The binder, an antibody Fv, covers a patch of strands and adjoining loops where charged side chains surround a few hydrophobic ones. This surface belongs to a RelE/ParE family toxin of a type II toxin-antitoxin system from Candidatus Uhrbacteria. All structures and binding outcomes here are computed, not measured.

The target: MFQVFISDDAGEFVRSLPKDAREKMKDIFRALQFYPQTKHLRMKKLTGQEVFRIRVGRYRILCEIDGKMCRIDINAINDRKDVYR

The starting design: VH: EVQLQESGPSLVKPSQTLSLTCSVTGDSVTSIYWSWIRKFPGNKLEYMGYINYNGNTYYHPSLKSRISITRDTSKNQYYLQLNSVTTEDTATYYCARLSRGYWGQGTSVTVSS VL: DIVLTQSPATLSVTPGDSVSLSCRASQSVEELLHWYQQKSHESPRLLIKYISNRMSGIPSRFSGSGSGTDFTLSINSVETEDFGMYFCQQSGQDPKTFGGGTKLEIK

The two are predicted to dock like this:
């Protein structure tokens, strides 16, 4: 089972979210503990690094996955401000 | 606290091999990615390559024929070898773990007769 | 190779001015665009990762924005300690590449 570590910046961002979005983020982090059994997540490996992007509505989670150490680091959460639909 | 320190010669003759060592403390060289970068006179930065947690390497295509990156896990060090150097290889060389923003202080290497 | 074009090459300002530094990629690098500061005789310092995420200890006057191919580093109210070189760096495609840099200097 993978250990999920959240950067201080990402943690602060999550705490500032509306309740529904915050609960969605917590559910995503819990699901990542069962990596690679994460097909239900909108998850894409990005070229050039062992960096993954997970889409959660207007948000993007950027994380690194270390399969040898069974460790996932949540490095950043981006907000797609230009998506109003 | 993670620290990286480059060591090696400051002067190398053309056609010789440049060999540099990066000593790492506070983290293992078997974790994610460990890189070499150089800065030329005139402030141009070039990414040279990396060694991954599983020992696989990536090399910039322009250097692939002359570059080697290796490690010694018992010493917690990784190494750069650059063969057949010319004066165009004169640069400051850095070891780094880019995704964490950890850089060594840099070592200046001059290639000259 | 993805070419990162930084502009302007040099930016001369007085402390207290606000500035924007541009980085344009020849192809999309998605979110994998980072900003470094390098002062004379120092190693590069990672300021911002993944477009807009400030590293711990970086002052809030630094901010990053953009998407895909067009990116901006903003410095609100430049301080004397901010003068130096600024580089963007992409990790969206190998080989990883750096921009040519913008020199921020005192007027």
């Amino acid at each position: 089972m993978f250990q999920v570590f959240i950067s201080d910046d990402a943690g602060e961002f999550v705490r500032s979210l509306p309740k529904d979005a915050r609960e969605k983020m917590k559910d995503i982090f819990r699901a990542l503990q069962f990596y690679p059994q994460t097909k239900h997540l909108r998850m894409k490996k990005l070229t050039g690094q062992e960096v993954f992007r997970i889409r959660v509505g207007r948000y993007r989670i950027l994380c690194e996955i270390d399969g040898k150490m069974c460790r996932i680091d949540i490095n950043a959460i981006n907000d797609r401000k230009d998506v109003y639909r | 606290e993670v620290q990286l320190q480059e060591s090696g010669p400051s002067l190398v003759k053309p056609s010789q091999t440049l060999s540099l060592t990066c000593s790492v403390t506070g983290d293992s060289v078997t974790s994610i990615y460990w890189s070499w970068i150089r800065k030329f006179p005139g402030n141009k930065l070039e990414y040279m390559g990396y060694i991954n947690y599983n020992g696989n390497t990536y090399y910039h295509p322009s250097l692939k024929s002359r570059i080697s990156i290796t490690r010694d896990t018992s010493k917690n060090q990784y190494y750069l070898q650059l063969n057949s150097v010319t004066t165009e290889d004169t640069a400051t060389y850095y070891c780094a773990r880019l995704s964490r923003g950890y850089w060594g202080q840099g070592t200046s290497v001059t290639v000259s007769s | 190779d993805i070419v990162l074009t930084q502009s302007p090459a040099t930016l001369s300002v007085t402390p207290g001015d606000s500035v924007s530094l541009s980085c344009r990629a020849s192809q999309s690098v998605e979110e994998l665009l980072h900003w470094y500061q390098q002062k004379s005789h120092e190693s590069p310092r990672l300021l911002i990762k993944y477009i807009s995420n400030r590293m711990s200890g970086i002052p809030s006057r630094f901010s990053g924005s953009g998407s895909g191919t067009d990116f901006t580093l903003s410095i609100n109210s430049v301080e004397t300690e901010d003068f130096g070189m600024y580089f963007c760096q992409q990790s969206g495609q190998d080989p990883k590449t750096f921009g040519g840099g913008t020199k921020l200097e005192i007027k």

H: and L: mark the binder's heavy and light chains, each numbered sequentially; unprefixed residues are the target's. Each variant is compared with the working design, the best so far.

Which is predicted to bind more strongly, H:Arg100Ser/L:Glu30Asn/L:Ser52His or the starting design? The starting design, by far. H:Arg100 forms a salt bridge with Asp73, L:Glu30 pairs with Lys44 and Arg53, and L:Ser52 grazes Asn78. The variant has no reliable placement on the target, plausibly because neutral side chains cannot replace those charge pairs.

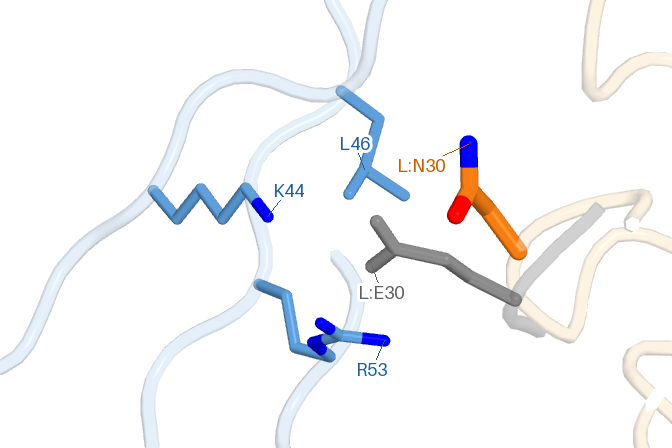
L:Glu30Asn near Lys44, Leu46 and Arg53, with the old side chain gray, the new one orange and target residues blue. Each close-up shows one of several predicted models, with close polar atoms joined by dashes; only those that persist from model to model count as bonds in the text.

Is H:Thr30Pro/L:Ser52Glu a predicted improvement or a regression? An improvement, and it becomes the working design. In CDR-H1, a threonine brushing Lys68 gives way to a proline resting against Met69. In CDR-L2, the longer, acidic L:Glu52 lies against Asn78 and pairs with Arg80. Either change could be responsible.

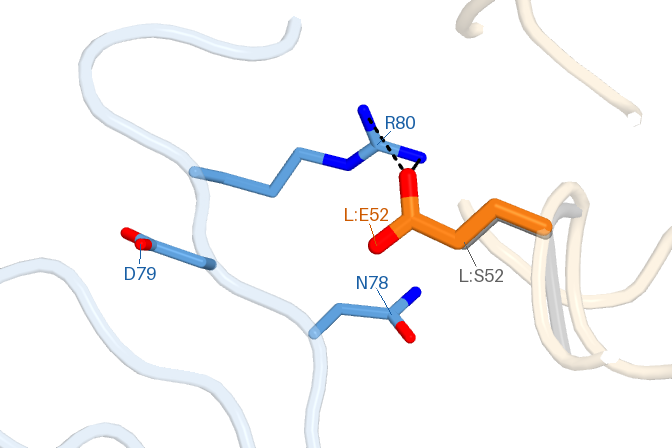
L:Ser52Glu beside Asn78, Asp79 and Arg80.

Is L:Glu31Asn/L:Glu52Ser expected to bind worse than the working design? Yes, much worse. L:Glu31 in CDR-L1 pairs with Arg53, as L:Glu52 does with Arg80. With these acids neutralized, no dependable complex emerges, suggesting that this basic region needs negative partners.

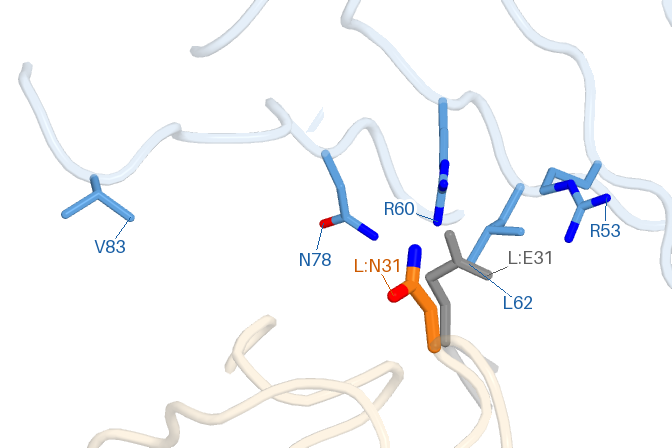
L:Glu31Asn among Arg53, Arg60, Leu62 and Asn78.

Should we expect H:Arg100Glu/L:Glu52His to keep, gain or lose binding? It is likely to lose a great deal, and its position on the target becomes uncertain. H:Arg100 sits near the like-charged Arg71 but pairs with Asp73, which glutamate would presumably repel. Histidine also gives up the negative charge facing Arg80.

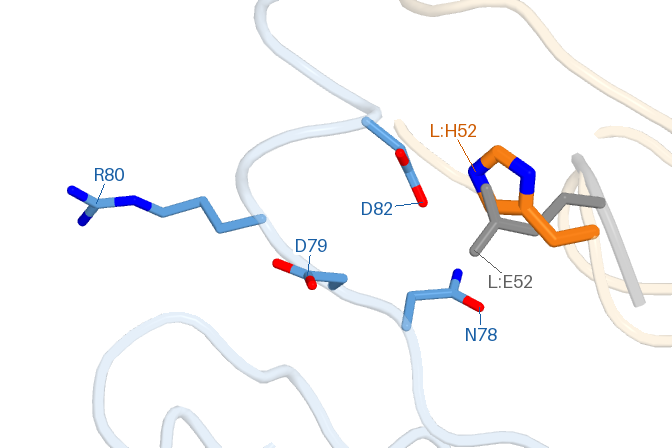
L:Glu52His beside Asn78, Asp79, Arg80 and Asp82.

How does H:Asn52Phe/L:Glu31Asn/L:Glu52Ser rank against the working design in predicted binding? Far below it. H:Asn52 has no lasting target contact, and phenylalanine there does not make up for removing the acids facing Arg53 and Arg80. Again, no trustworthy arrangement is found.

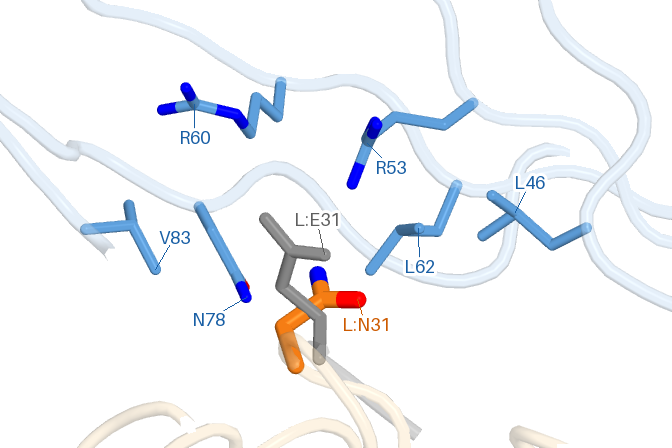
L:Glu31Asn near Arg53, Arg60 and Leu62, with the variant laid onto the earlier design's pose.

Does H:Tyr33Lys/L:Tyr50Trp advance predicted binding or set it back? It sets it far back. H:Tyr33 lies against Glu50 and hydrogen-bonds to its backbone. L:Tyr50 rests on Leu62, Asn75 and Ala76, with a hydrogen bond to Asn75 and, through its backbone, to Asn78. The variant docks unreliably, perhaps because lysine lacks the flat ring and tryptophan is bulkier and lacks the hydroxyl.

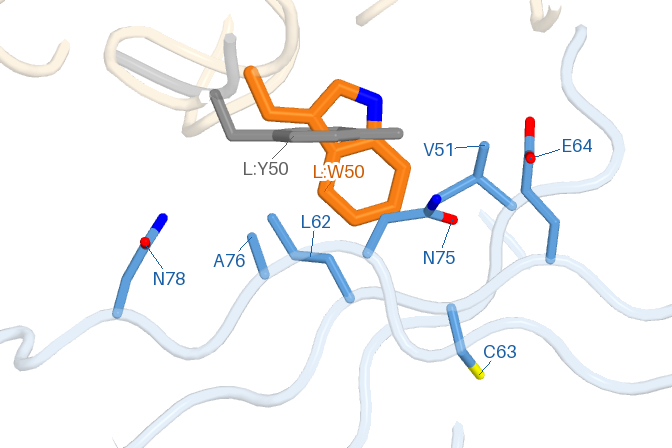
L:Tyr50Trp by Leu62, Asn75, Ala76 and Asn78.

Is H:Tyr53His/H:Ser99Val/H:Arg100Lys predicted to be the weaker binder? No, it is stronger and becomes the working design. In CDR-H2, tyrosine's packing against Asp66 and Lys68 becomes a histidine hydrogen bond to Asp66. In CDR-H3, valine gives up serine's faint contact with Glu64, while lysine hydrogen-bonds to Asn75 instead of pairing with Asp73. Escaping the nearby positive charge of Arg71 may help, though the credit cannot be divided.

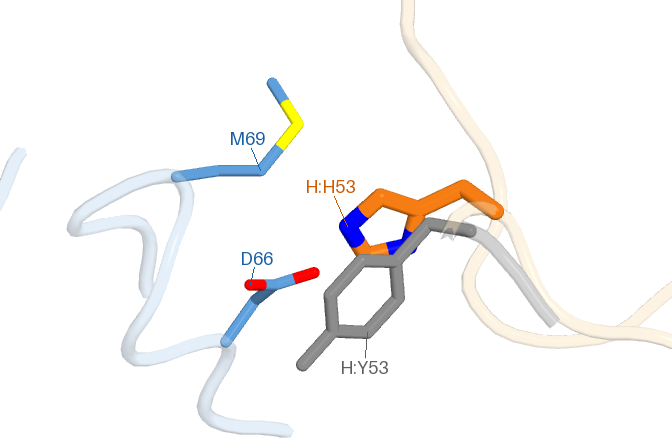
H:Tyr53His near Asp66 and Met69, with the old binder laid onto the new pose.

What is the binding forecast for H:Lys100His/L:Ile51Tyr: kept, gained or lost? Some is lost. The shorter, mostly neutral histidine drops lysine's hydrogen bond to Asn75 and finds no steady partner. L:Tyr51 only skims Asn78, as isoleucine does. Elsewhere, L:Ser91 gains a backbone hydrogen bond to Gln49, but L:Tyr50 loses its own to Asn78.

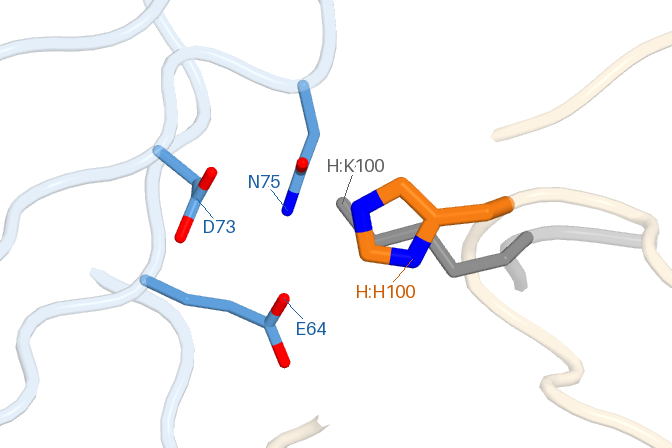
H:Lys100His near Glu64, Asp73 and Asn75.

Between H:Val99Ser/H:Lys100Arg and the working design, which is modelled to bind better? The working design. Serine again brushes Glu64, and arginine trades the Asn75 hydrogen bond for the Asp73 salt bridge, close to Arg71. H:Pro30 gains a backbone hydrogen bond to Arg71, while H:Val29 stops leaning on it. Since H:His53 is retained, it appears not to explain the earlier gain alone.

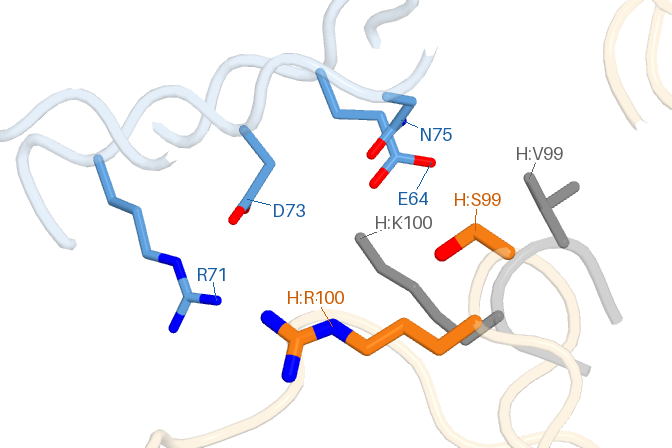
H:Val99Ser/H:Lys100Arg near Glu64, Arg71, Asp73 and Asn75.

For predicted binding, is H:Lys100Arg/L:Ile51Ala a step forward or back? A step back. Arginine makes the same exchange of partners, alanine loses a marginal contact with Asn78, and H:Pro30 leaves Met69. Arginine is common to this variant and the previous one, suggesting that a salt bridge beside a like charge can be a poor bargain.

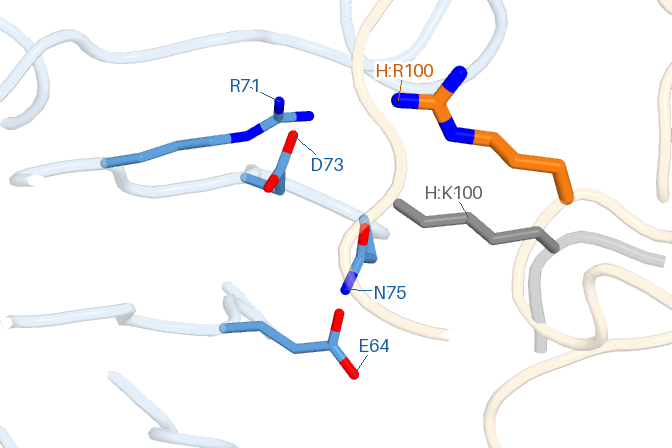
H:Lys100Arg near Glu64, Arg71, Asp73 and Asn75.

Does H:Pro30Thr/L:Glu52Ser weaken predicted binding? Yes. Threonine only grazes Met69, where proline rests firmly. L:Glu52, which here lies against Asn78 and hydrogen-bonds to the Asp79 backbone, shrinks to a serine with glancing contacts. This loss is milder than when L:Glu31Asn accompanies L:Glu52Ser, hinting that L:Glu31 matters more, although the backgrounds differ.

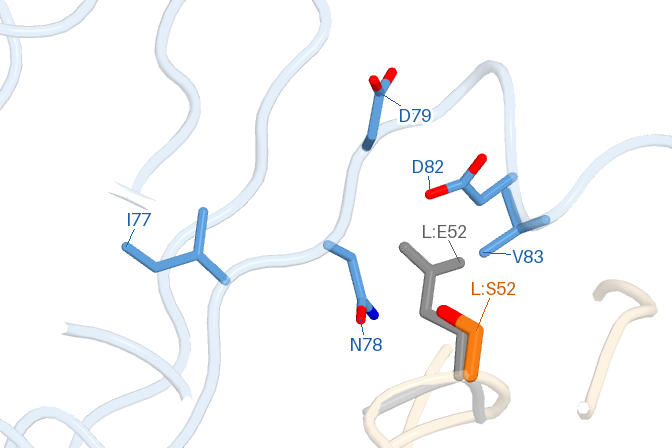
L:Glu52Ser near Asn78, Asp79, Asp82 and Val83.

Would H:Val99Ser/L:Gly92Glu be expected to hold, gain or lose binding? It is likely to gain, and becomes the working design. The binder shifts, and H:Ser99 hydrogen-bonds to Glu50 and Glu64, which valine's side chain cannot do. In CDR-L3, a glycine skimming Thr47 becomes a glutamate paired with Arg53. H:Tyr33 adds contacts with Lys45, Gly48 and Gln49, while the links from H:Pro30 to Met69 and H:Lys100 to Asn75 disappear. Serine also appears in a losing variant, so its value may depend on this pose.

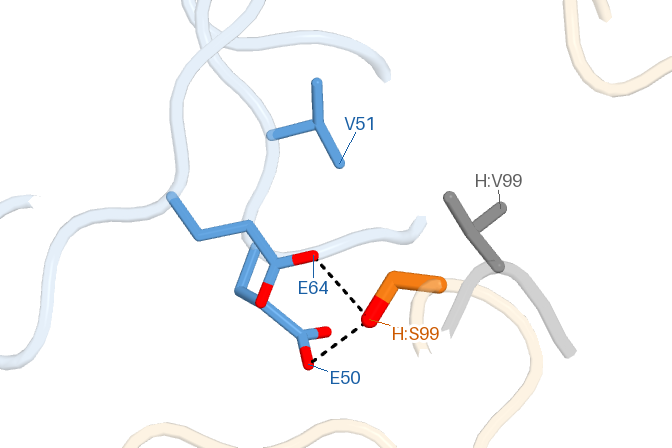
H:Val99Ser near Glu50, Val51 and Glu64, with the old binder laid onto the new pose.

Which ranks higher in computed binding, H:Ile32Val/L:Leu32Thr or the working design? The variant, which is carried forward. Valine settles against Glu50, which isoleucine only brushes, while threonine loosens leucine's hold on Leu46. L:Glu30 now lies against Arg53, and L:Lys96 loses a hydrogen bond to the Gly48 backbone. Smaller side chains may allow a closer fit, but the contacts do not clearly explain the gain.

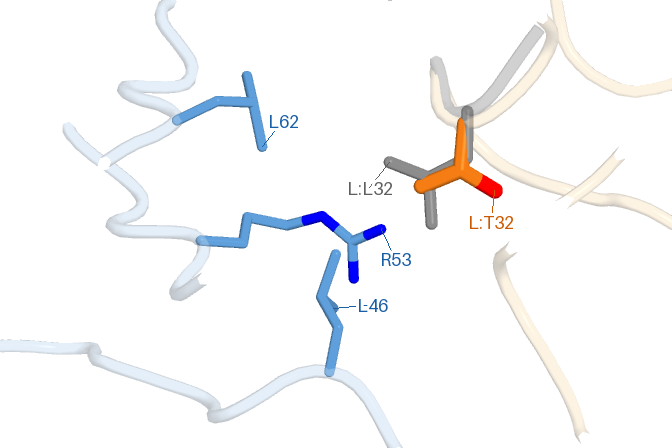
L:Leu32Thr near Leu46, Arg53 and Leu62.

Is H:Arg97Glu/L:Glu30Tyr a predicted improvement or a regression? A large regression. Reversing the charge in CDR-H3 breaks the salt bridge from H:Arg97 to Glu50, and H:Ser99 lets go of Glu50 too. L:Glu30, by now paired with Arg55, becomes a tyrosine that merely grazes Arg53 and Arg85. Lost charge complementarity is the probable cause.

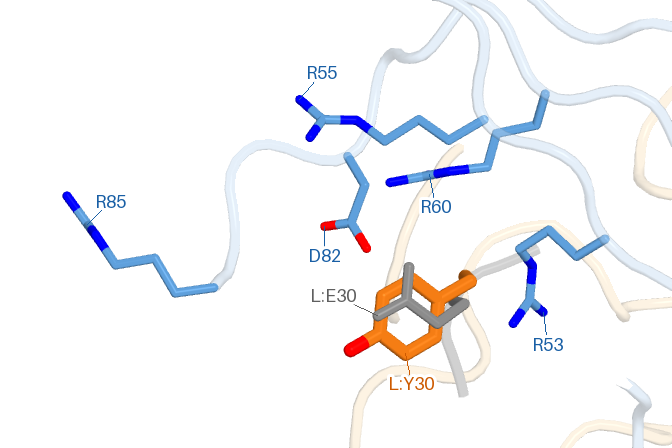
L:Glu30Tyr among Arg53, Arg55, Arg60 and Arg85.

Is L:Ser91Gly/L:Asp94Asn modelled to bind worse? Yes, far worse. Glycine keeps the backbone hydrogen bond to Gln49, asparagine loosens aspartate's packing against Thr47, and L:Thr32 gains a hydrogen bond to Arg53. These small changes do not account for so large a drop; a more flexible CDR-L3 or the missing negative charge might contribute.

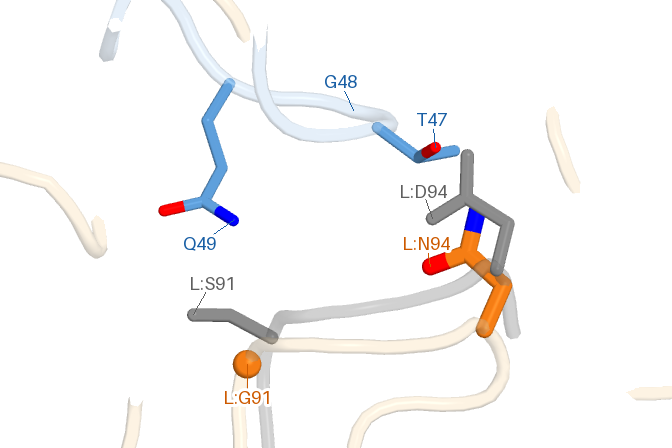
L:Ser91Gly/L:Asp94Asn beside Thr47, Gly48 and Gln49.

Is H:Tyr33Trp/L:Ile51Pro likely to keep, gain or lose binding? It is predicted to lose heavily. Tryptophan still rests on Gly48 and Gln49 but lacks tyrosine's hydrogen bond to Lys45 and its packing against Lys45 and Glu50. Proline drops isoleucine's slight contact with Asn78 and may distort CDR-L2, since L:Asn53 also loses its hydrogen bond to Asn78.

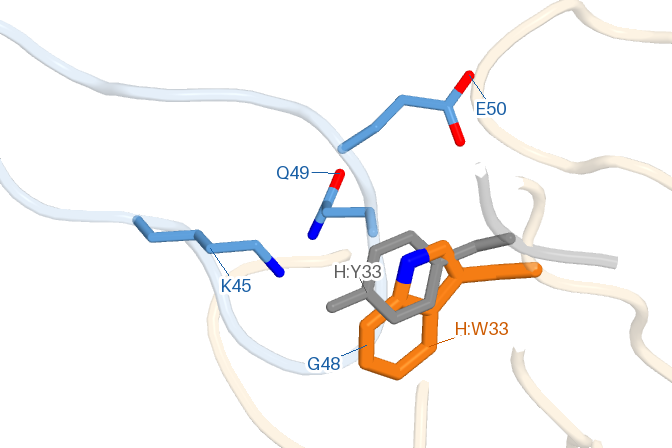
H:Tyr33Trp beside Lys45, Gly48, Gln49 and Glu50.

The best design overall thus carries H:Thr30Pro/H:Ile32Val/H:Tyr53His/H:Arg100Lys and L:Leu32Thr/L:Ser52Glu/L:Gly92Glu. It has a confidently modelled interface and is predicted to bind far better than the start.

Its sequence: VH: EVQLQESGPSLVKPSQTLSLTCSVTGDSVPSVYWSWIRKFPGNKLEYMGYINHNGNTYYHPSLKSRISITRDTSKNQYYLQLNSVTTEDTATYYCARLSKGYWGQGTSVTVSS VL: DIVLTQSPATLSVTPGDSVSLSCRASQSVEETLHWYQQKSHESPRLLIKYIENRMSGIPSRFSGSGSGTDFTLSINSVETEDFGMYFCQQSEQDPKTFGGGTKLEIK

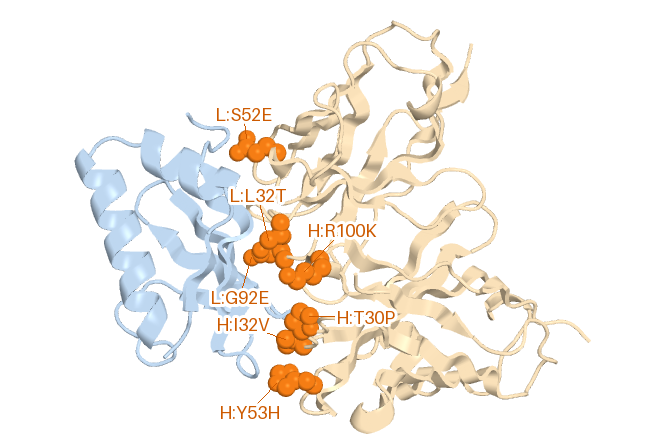
The whole final complex, with the target pale blue, the binder pale orange and side chains that differ from the start as orange spheres.

The predictions favor a binder that matches this target's charges. The basic cluster of Lys44, Arg53 and Arg55 is best met by glutamates at L:30, L:31 and L:92. The acidic Glu50 and Glu64 suit positive charges and hydrogen-bond donors: H:Arg97 pairs with Glu50, H:Lys100 pairs with Glu64 in the final pose, and H:Ser99 reaches both. Tyrosine is favored at H:33, against Lys45 and the Gly48 to Glu50 loop, and at L:50, over Leu62. L:Asn53 holds Asn78, while L:Ser91 and L:Asp94 meet Gln49 and Thr47. The smaller H:Val32 and L:Thr32 are favored as a pair.

The predictions discourage neutralizing the light-chain acids, reversing the CDR-H3 charges, swapping either tyrosine for tryptophan, or placing arginine at H:100 beside Arg71. Because substitutions are always tested in combination, these preferences for single positions remain inferences.